Client: The target is a stress-response A/B barrel domain-containing protein from Alphaproteobacteria.

Target sequence: MTVQHIVMLEFNDGVDEDTRMTSLRAVEGLKDKIDGIERIESGKDFSGRAGEFTHAVIVTMRDREVLSAYGPHPAHKEVQGLLGPVVKTLWVIDFEPS

Starting nanobody, numbered sequentially along the chain: EVQLVESGGGLVQPGGSLRLSCAASGFETPILFMAWYRQAPGKGRELVAGISIGGTTLYADSVKGRFTISRDNAKNTLYLQMNSLRPEDTAVYYCAAIDENFEFGGPFDHWGQGTLVTVSS

Folding the sequences together gives this model.
């Protein structure tokens, strides 16, 4: 059963576009670094209904075992470090499609 | 005990240069990200520049092209080369770090005490 790892985030005020894109490209690069990731997509909200959140990331993983390996993976840790200074707010939902 | 110790601050004329250093010690896990923040009198702290353990750099727009961040991962030492300094760069500069125990969405866990940079004629 695939796992959908959904992240909603808001960048800090004053974070420029190059920095936002560098951070998001690093997240998307995890697909090539962590076995069992089937797809990663990110994008800017255009709905106006996301409250303070500005961006979303969707990570599709093969199963819950991939999700368990994802968090502690060294590649994910580097990305976590990059997001730390630039992300103001981040929420996560994990689910299996039913 | 984790410590971050900044050095290299001082008084400099506009257009001048300074090099800041931050020595990190006492970390039990790899330092994933190190950064320089600054705080001018009466203002909040702002990110100046940061660098990941993998060498990816981030810069505030106001310092791009003038400041260069680097780190020596073997020594856990962070550097900031500041060129073409302006009066608006006057601030206390703080070293900050994230290790593997960082909880996402929280503040940086580790900060130095700061080093003053004054840019004035």
């Amino acid at each position: 059963m695939t796992v959908q790892h959904i992240v909603m985030l808001e960048f800090n005020d004053g974070v420029d576009e190059d920095t936002r894109m560098t951070s998001l490209r690093a997240v998307e690069g995890l697909k090539d670094k962590i076995d069992g990731i089937e797809r990663i997509e990110s994008g800017k909200d255009f709905s106006g209904r996301a409250g303070e959140f500005t961006h979303a990331v969707i990570v599709t993983m093969r199963d819950r075992e991939v999700l368990s390996a994802y968090g502690p993976h060294p590649a994910h840790k580097e990305v976590q470090g990059l997001l730390g200074p630039v992300v103001k707010t981040l929420w996560v939902i994990d689910f299996e499609p039913s | 005990e984790v410590q971050l110790v900044e050095s290299g601050g001082g008084l400099v004329q506009p257009g001048g240069s300074l090099r800041l250093s931050c020595a990190a010690s006492g970390f039990e896990t790899p330092i994933l990200f190190m950064a320089w923040y600054r705080q001018a009198p009466g203002k909040g702290r702002e990110l100046v520049a940061g660098i990941s353990i993998g060498g990816t750099t981030l810069y505030a727009d106001s310092v791009k092209g003038r400041f260069t961040i680097s780190r020596d991962n073997a020594k856990n030492t962070l550097y900031l080369q500041m060129n073409s300094l302006r009066p608006e760069d006057t601030a206390v500069y703080y070293c900050a770090a994230i290790d593997e125990n960082f909880e996402f969405g929280g503040p940086f866990d580790h900060w130095g005490q700061g080093t003053l940079v004054t840019v004035s004629s």

Consultant: All structures and binding effects here are predicted rather than measured, so they may be mistaken.

Client: Does the binder mutation F102A compromise binding relative to the starting design?

Consultant: Yes, it is predicted to weaken it. F102, in CDR3, rests against the target's G84, and with alanine there the complex has no reliable arrangement. Glycine leaves the helix backbone exposed, and a broad ring probably covers it better than a methyl group can. The start remains the working design.

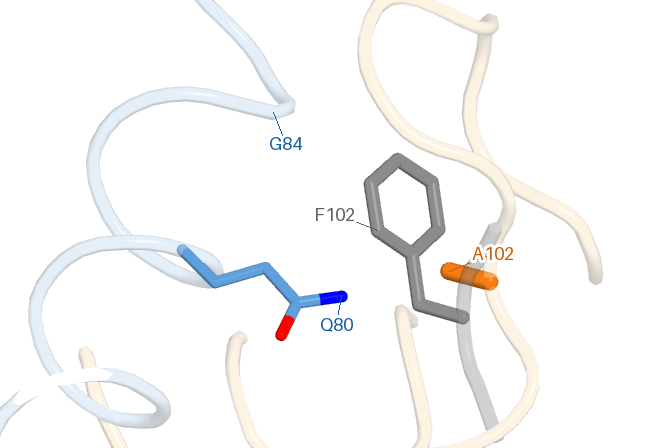
F102A near target Q80 and G84, with the old side chain gray, the new one orange and target residues blue. Throughout, dashed lines are the polar contacts of just the one model drawn; the description keeps to bonds found in a majority of the models.

Client: Does E100Y undermine what the working design already does well?

Consultant: No, predicted binding keeps pace. In CDR3, E100 only grazes the target's K77, whereas tyrosine lies against it. The closer contact may simply offset the loss of a favorable charge, and E100 stays.

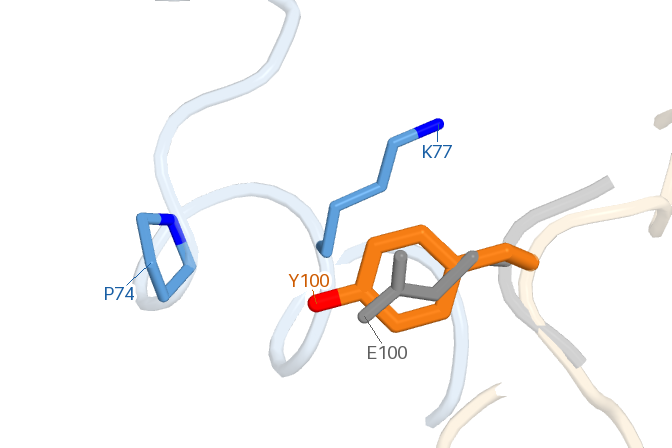
E100Y beside target P74 and K77.

Client: Assess whether I98P damages binding.

Consultant: It does; modelled binding suffers badly. I98 in CDR3 contacts the target's G84, while the mutant has no dependable placement. Proline shortens the hydrophobic reach and constrains the backbone, and either could unsettle the loop.

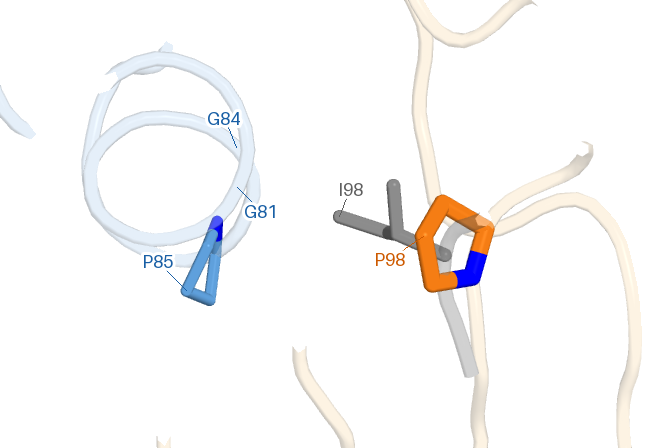
I98P with target G81, G84 and P85.

Client: Say whether I98T hurts or helps.

Consultant: It is predicted to hurt greatly. Again, the contact with target G84 gives way to an uncertain complex. Threonine is branched like isoleucine but smaller and polar, which suggests this position needs nonpolar bulk. I98 stays.

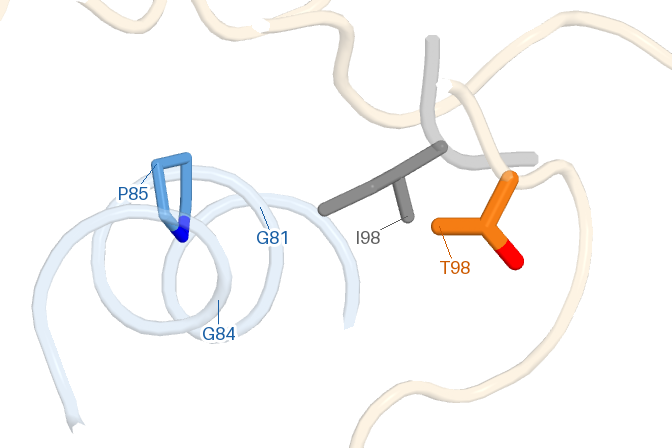
I98T with target G81, G84 and P85.

Client: Can you tell me whether F33H improves or worsens binding?

Consultant: It sharply worsens predicted binding. The binder's F33, in CDR1, covers the target's G81, L82 and P85, and the histidine mutant finds no convincing fit. That patch is largely nonpolar, so it probably offers little to histidine's ring nitrogens in exchange for the water they shed.

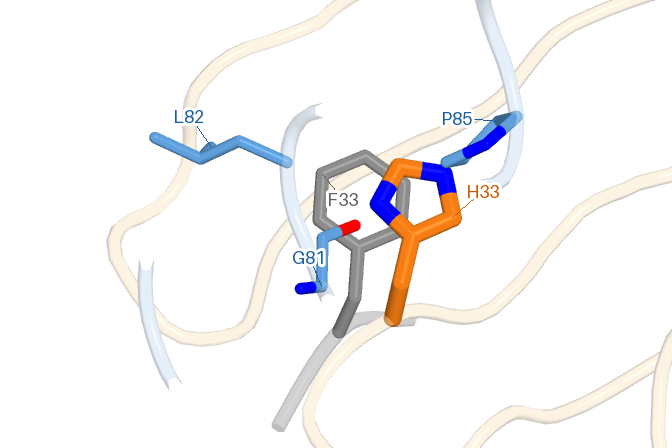
F33H beside target G81, L82 and P85.

Client: Is F104Y expected to enhance or reduce affinity?

Consultant: It is expected to do neither. F104 in CDR3 meets the target's Q80, L83, G84, V87 and L90. Tyrosine keeps these except Q80, and the binder's G105 gains a backbone-to-backbone hydrogen bond with target V87. The changes may balance out, and F104 stays.

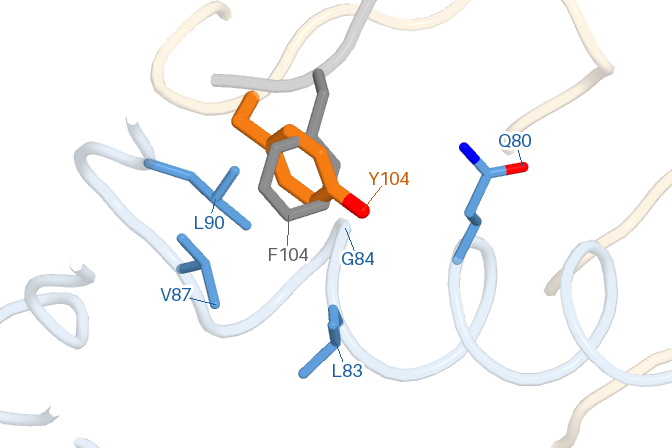
F104Y among target Q80, L83, G84, V87 and L90.

Client: Does F104L compromise binding relative to the working design?

Consultant: No, it is predicted to match it. Leucine gives up the target's Q80 and G84 but still reaches L83, V87 and L90. Those hydrophobic contacts seem to be the ones that matter, and they don't require an aromatic ring. The mutation is not carried forward.

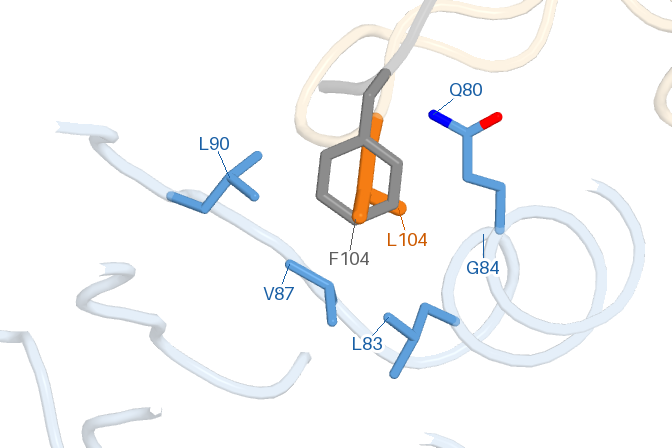
F104L among target Q80, L83, G84, V87 and L90.

Client: Does T56I undermine the working design's hold on the target?

Consultant: No, it builds on it, with better predicted binding. Both side chains touch the target's L82 from CDR2. Isoleucine replaces a hydroxyl with hydrocarbon, which probably makes a better neighbor for leucine. T56I joins the working design.

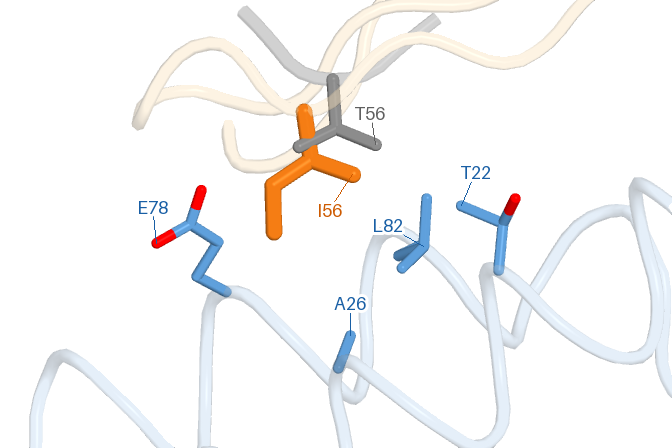
T56I with target T22, A26, E78 and L82.

Client: Assess whether E28T damages binding.

Consultant: It doesn't; computed binding is stable. Neither glutamate nor threonine makes lasting contact with the target from this CDR1 position, which likely explains the indifference. E28 stays.

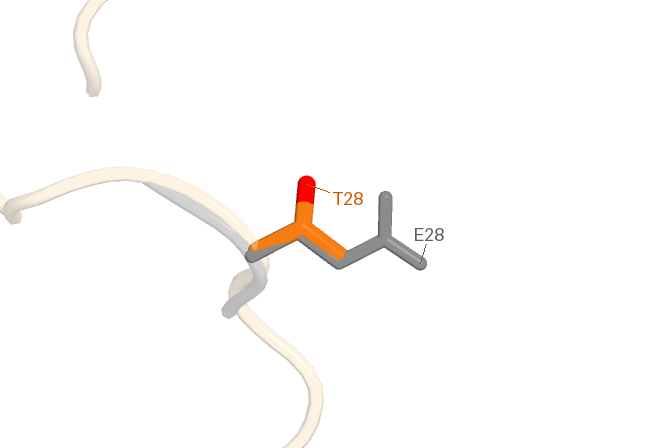
E28T on the binder, with no target residue near enough to be drawn.

Client: Say whether F33P hurts or helps.

Consultant: It hurts predicted binding severely. Phenylalanine spans the target's G81, L82 and P85, but the proline mutant cannot be placed with confidence. Proline probably falls short of that patch, and its missing backbone NH may also disturb the binder's local structure.

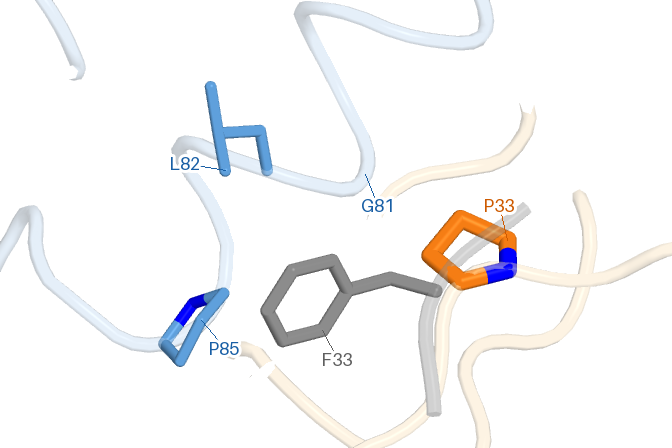
F33P beside target G81, L82 and P85.

Client: Can you tell me whether F33Q improves or worsens binding?

Consultant: It worsens it greatly in the predictions, leaving no well-defined complex. Glutamine has length and flexibility, but its polar amide seems a poor substitute for phenylalanine against target L82 and P85.

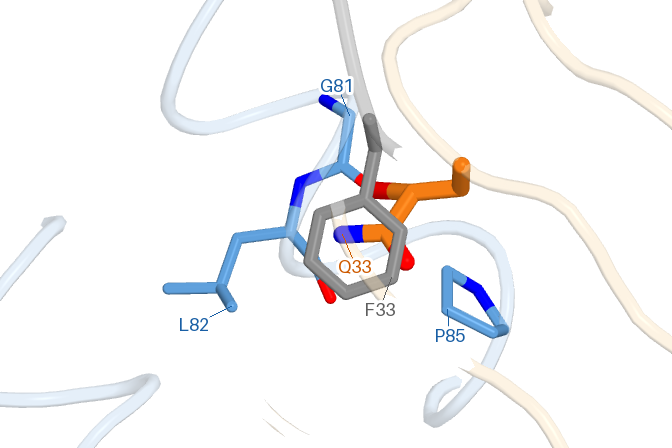
F33Q beside target G81, L82 and P85.

Client: Is F33N expected to be affinity-enhancing or affinity-reducing?

Consultant: It is expected to be strongly reducing. How this mutant would sit on the target is also unclear. Asparagine is both short and polar, so it likely loses the nonpolar cover that phenylalanine provides. The working design keeps F33.

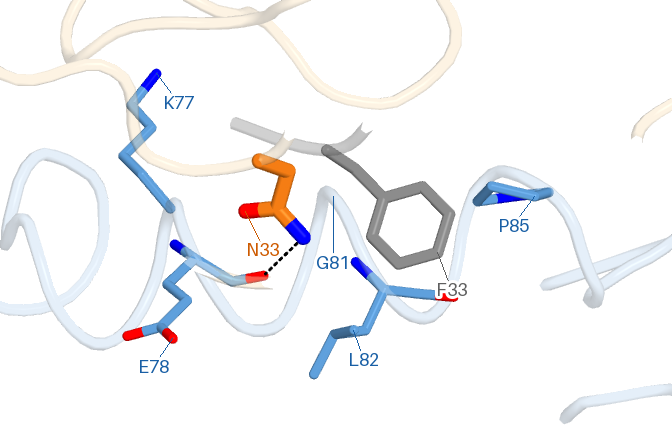
F33N with target K77, E78, G81, L82 and P85.

Client: Does F108L compromise binding relative to the working design?

Consultant: No, it's a predicted improvement. F108 in CDR3 touches the target's P85, while leucine makes no persistent target contact, and the binder's I98 now reaches P85 instead. The smaller residue may let I98 settle closer, so the benefit could be indirect. F108L is carried forward alongside T56I.

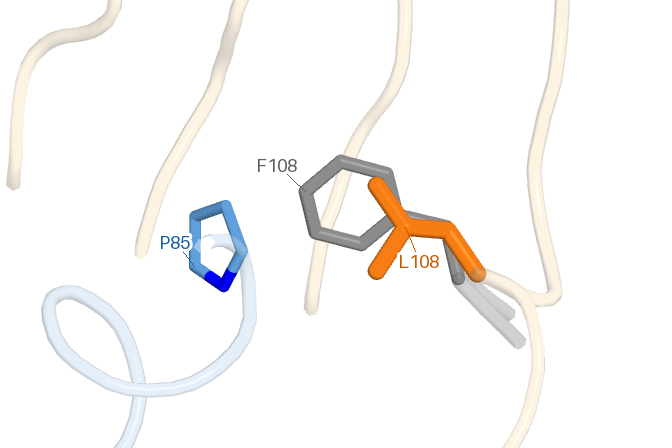
F108L near target P85.

Client: Does I56R undermine what the working design does well?

Consultant: Yes, it is predicted to undermine it severely. Arginine still contacts the target's L82, but it brings a positive charge close to the target's K33. Repulsion, together with a less hydrophobic partner for L82, probably accounts for the loss. I56 stays.

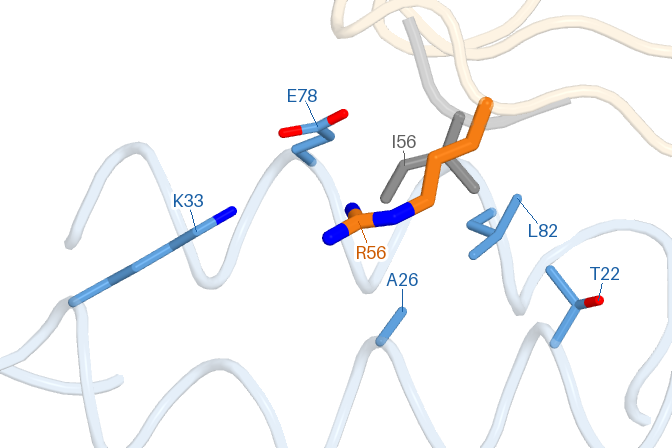
I56R with target T22, A26, K33, E78 and L82.

Client: Assess whether I53H damages binding.

Consultant: It does; predicted binding suffers heavily. I53 in CDR2 lies against the target's E78, which histidine only brushes. The contact between binder I98 and target P85 also disappears, suggesting that a poorer local fit shifts other parts of the interface. I53 stays.

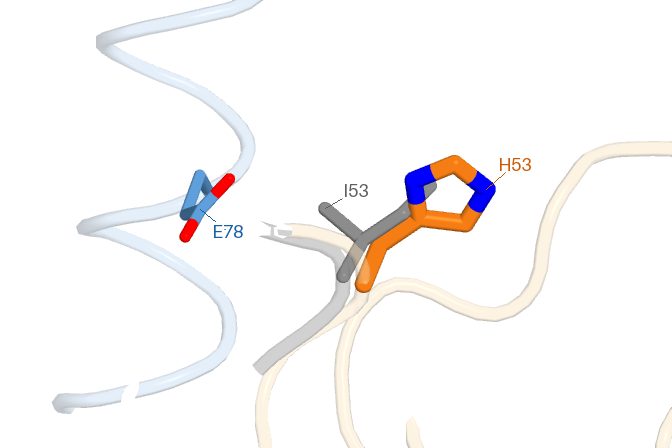
I53H beside target E78.

Client: Say whether G54K hurts or helps.

Consultant: It hurts modelled binding a great deal. The backbone of G54, in CDR2, hydrogen-bonds to the target's E78, and the lysine mutant has no trustworthy bound position. A positive charge near glutamate might look attractive, but the loop may need glycine's small size or unusual backbone angles to make that bond.

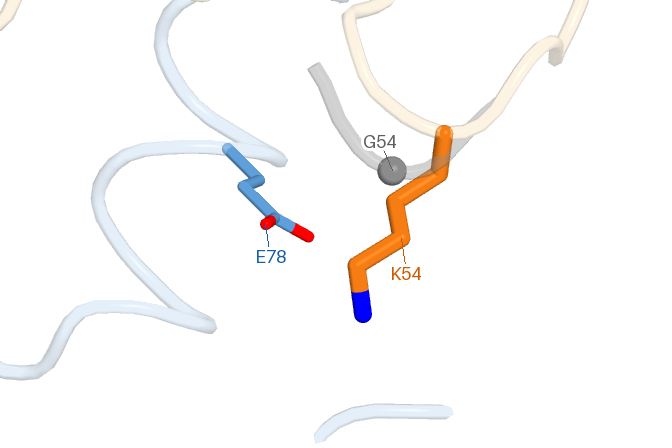
G54K beside target E78.

Client: Can you tell me whether G54L improves or worsens binding?

Consultant: It is predicted to make it far worse. The arrangement that bonds to target E78 again gives way to an unresolved one. Since charged and nonpolar replacements both fare badly, the trouble is probably having a sizeable side chain here at all. G54 stays.

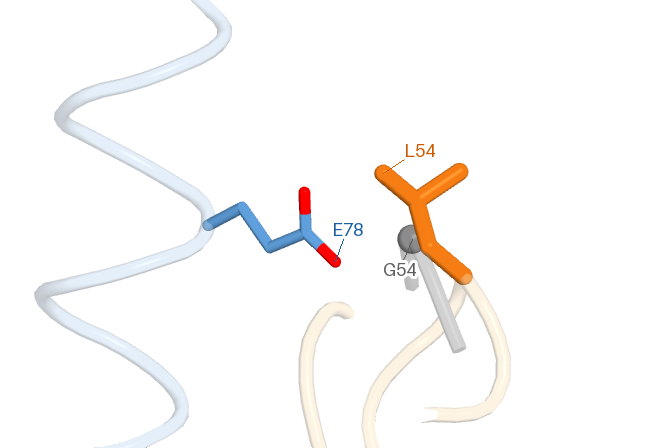
G54L beside target E78.

Client: Is F33Y expected to enhance or reduce affinity?

Consultant: It is expected to reduce it steeply. Tyrosine touches the target's G81, L82 and P85 just as phenylalanine does, so the contacts don't explain the drop. The added hydroxyl may be crowded, or buried without a partner. The mutation is set aside.

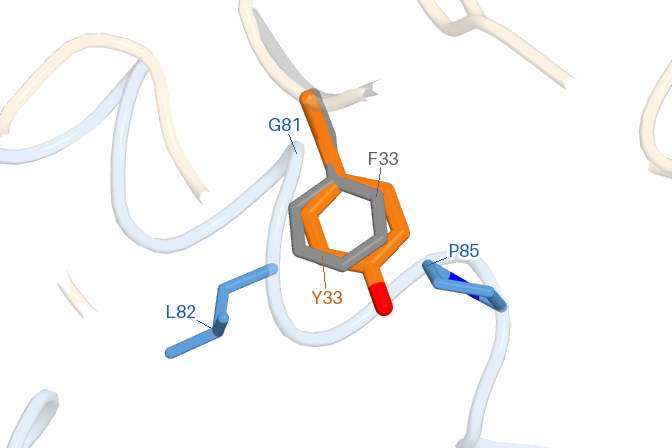
F33Y beside target G81, L82 and P85.

Client: Does F33M compromise binding relative to the working design?

Consultant: No, predicted binding improves. Methionine keeps the contacts with target G81, L82 and P85. The binder's framework residue L47 now reaches P85 too, and binder Y59 gains a backbone hydrogen bond to target T19, although binder F104 loses touch with target G84. A flexible, nonpolar side chain may mold to the patch and let its neighbors move closer. F33M joins the working design.

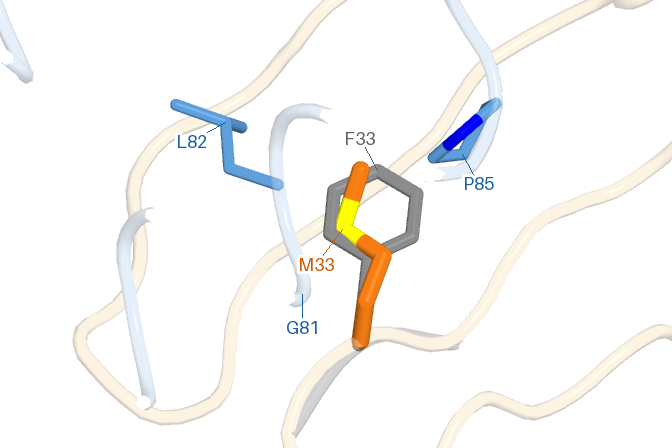
F33M beside target G81, L82 and P85.

Client: Which design ranks best overall?

Consultant: The mutant with F33M+T56I+F108L. It is predicted to bind far better than the start, and its interface is modelled with confidence.

Its sequence: EVQLVESGGGLVQPGGSLRLSCAASGFETPILMMAWYRQAPGKGRELVAGISIGGITLYADSVKGRFTISRDNAKNTLYLQMNSLRPEDTAVYYCAAIDENFEFGGPLDHWGQGTLVTVSS

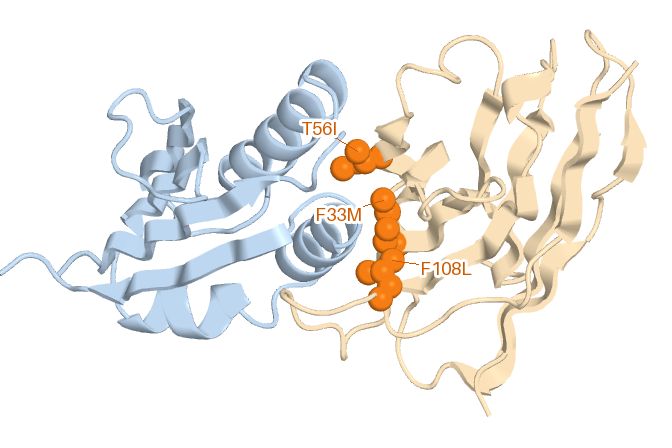
The whole final complex, with the target pale blue, the binder pale orange and binder M33, I56 and L108 as orange spheres.

Client: What does this target want from a binder?

Consultant: The predictions favor nonpolar cover over the target's stretch from G81 to P85. At binder position 33, methionine does best and phenylalanine comes next. Isoleucine suits position 56 against target L82, and position 98 against target G81, G84 and P85. Phenylalanine is preferred to alanine at 102, while 104 can meet target L83, V87 and L90 with phenylalanine, tyrosine or leucine. At 108, leucine is favored over phenylalanine, perhaps because it leaves room for I98.

Around the target's E78, they favor keeping the binder's I53 and G54, next to the hydrogen bond from binder S52. The changes to avoid are polar groups or proline at 33 and 98, histidine at 53, a large side chain at 54, and arginine at 56, where its charge approaches the target's K33.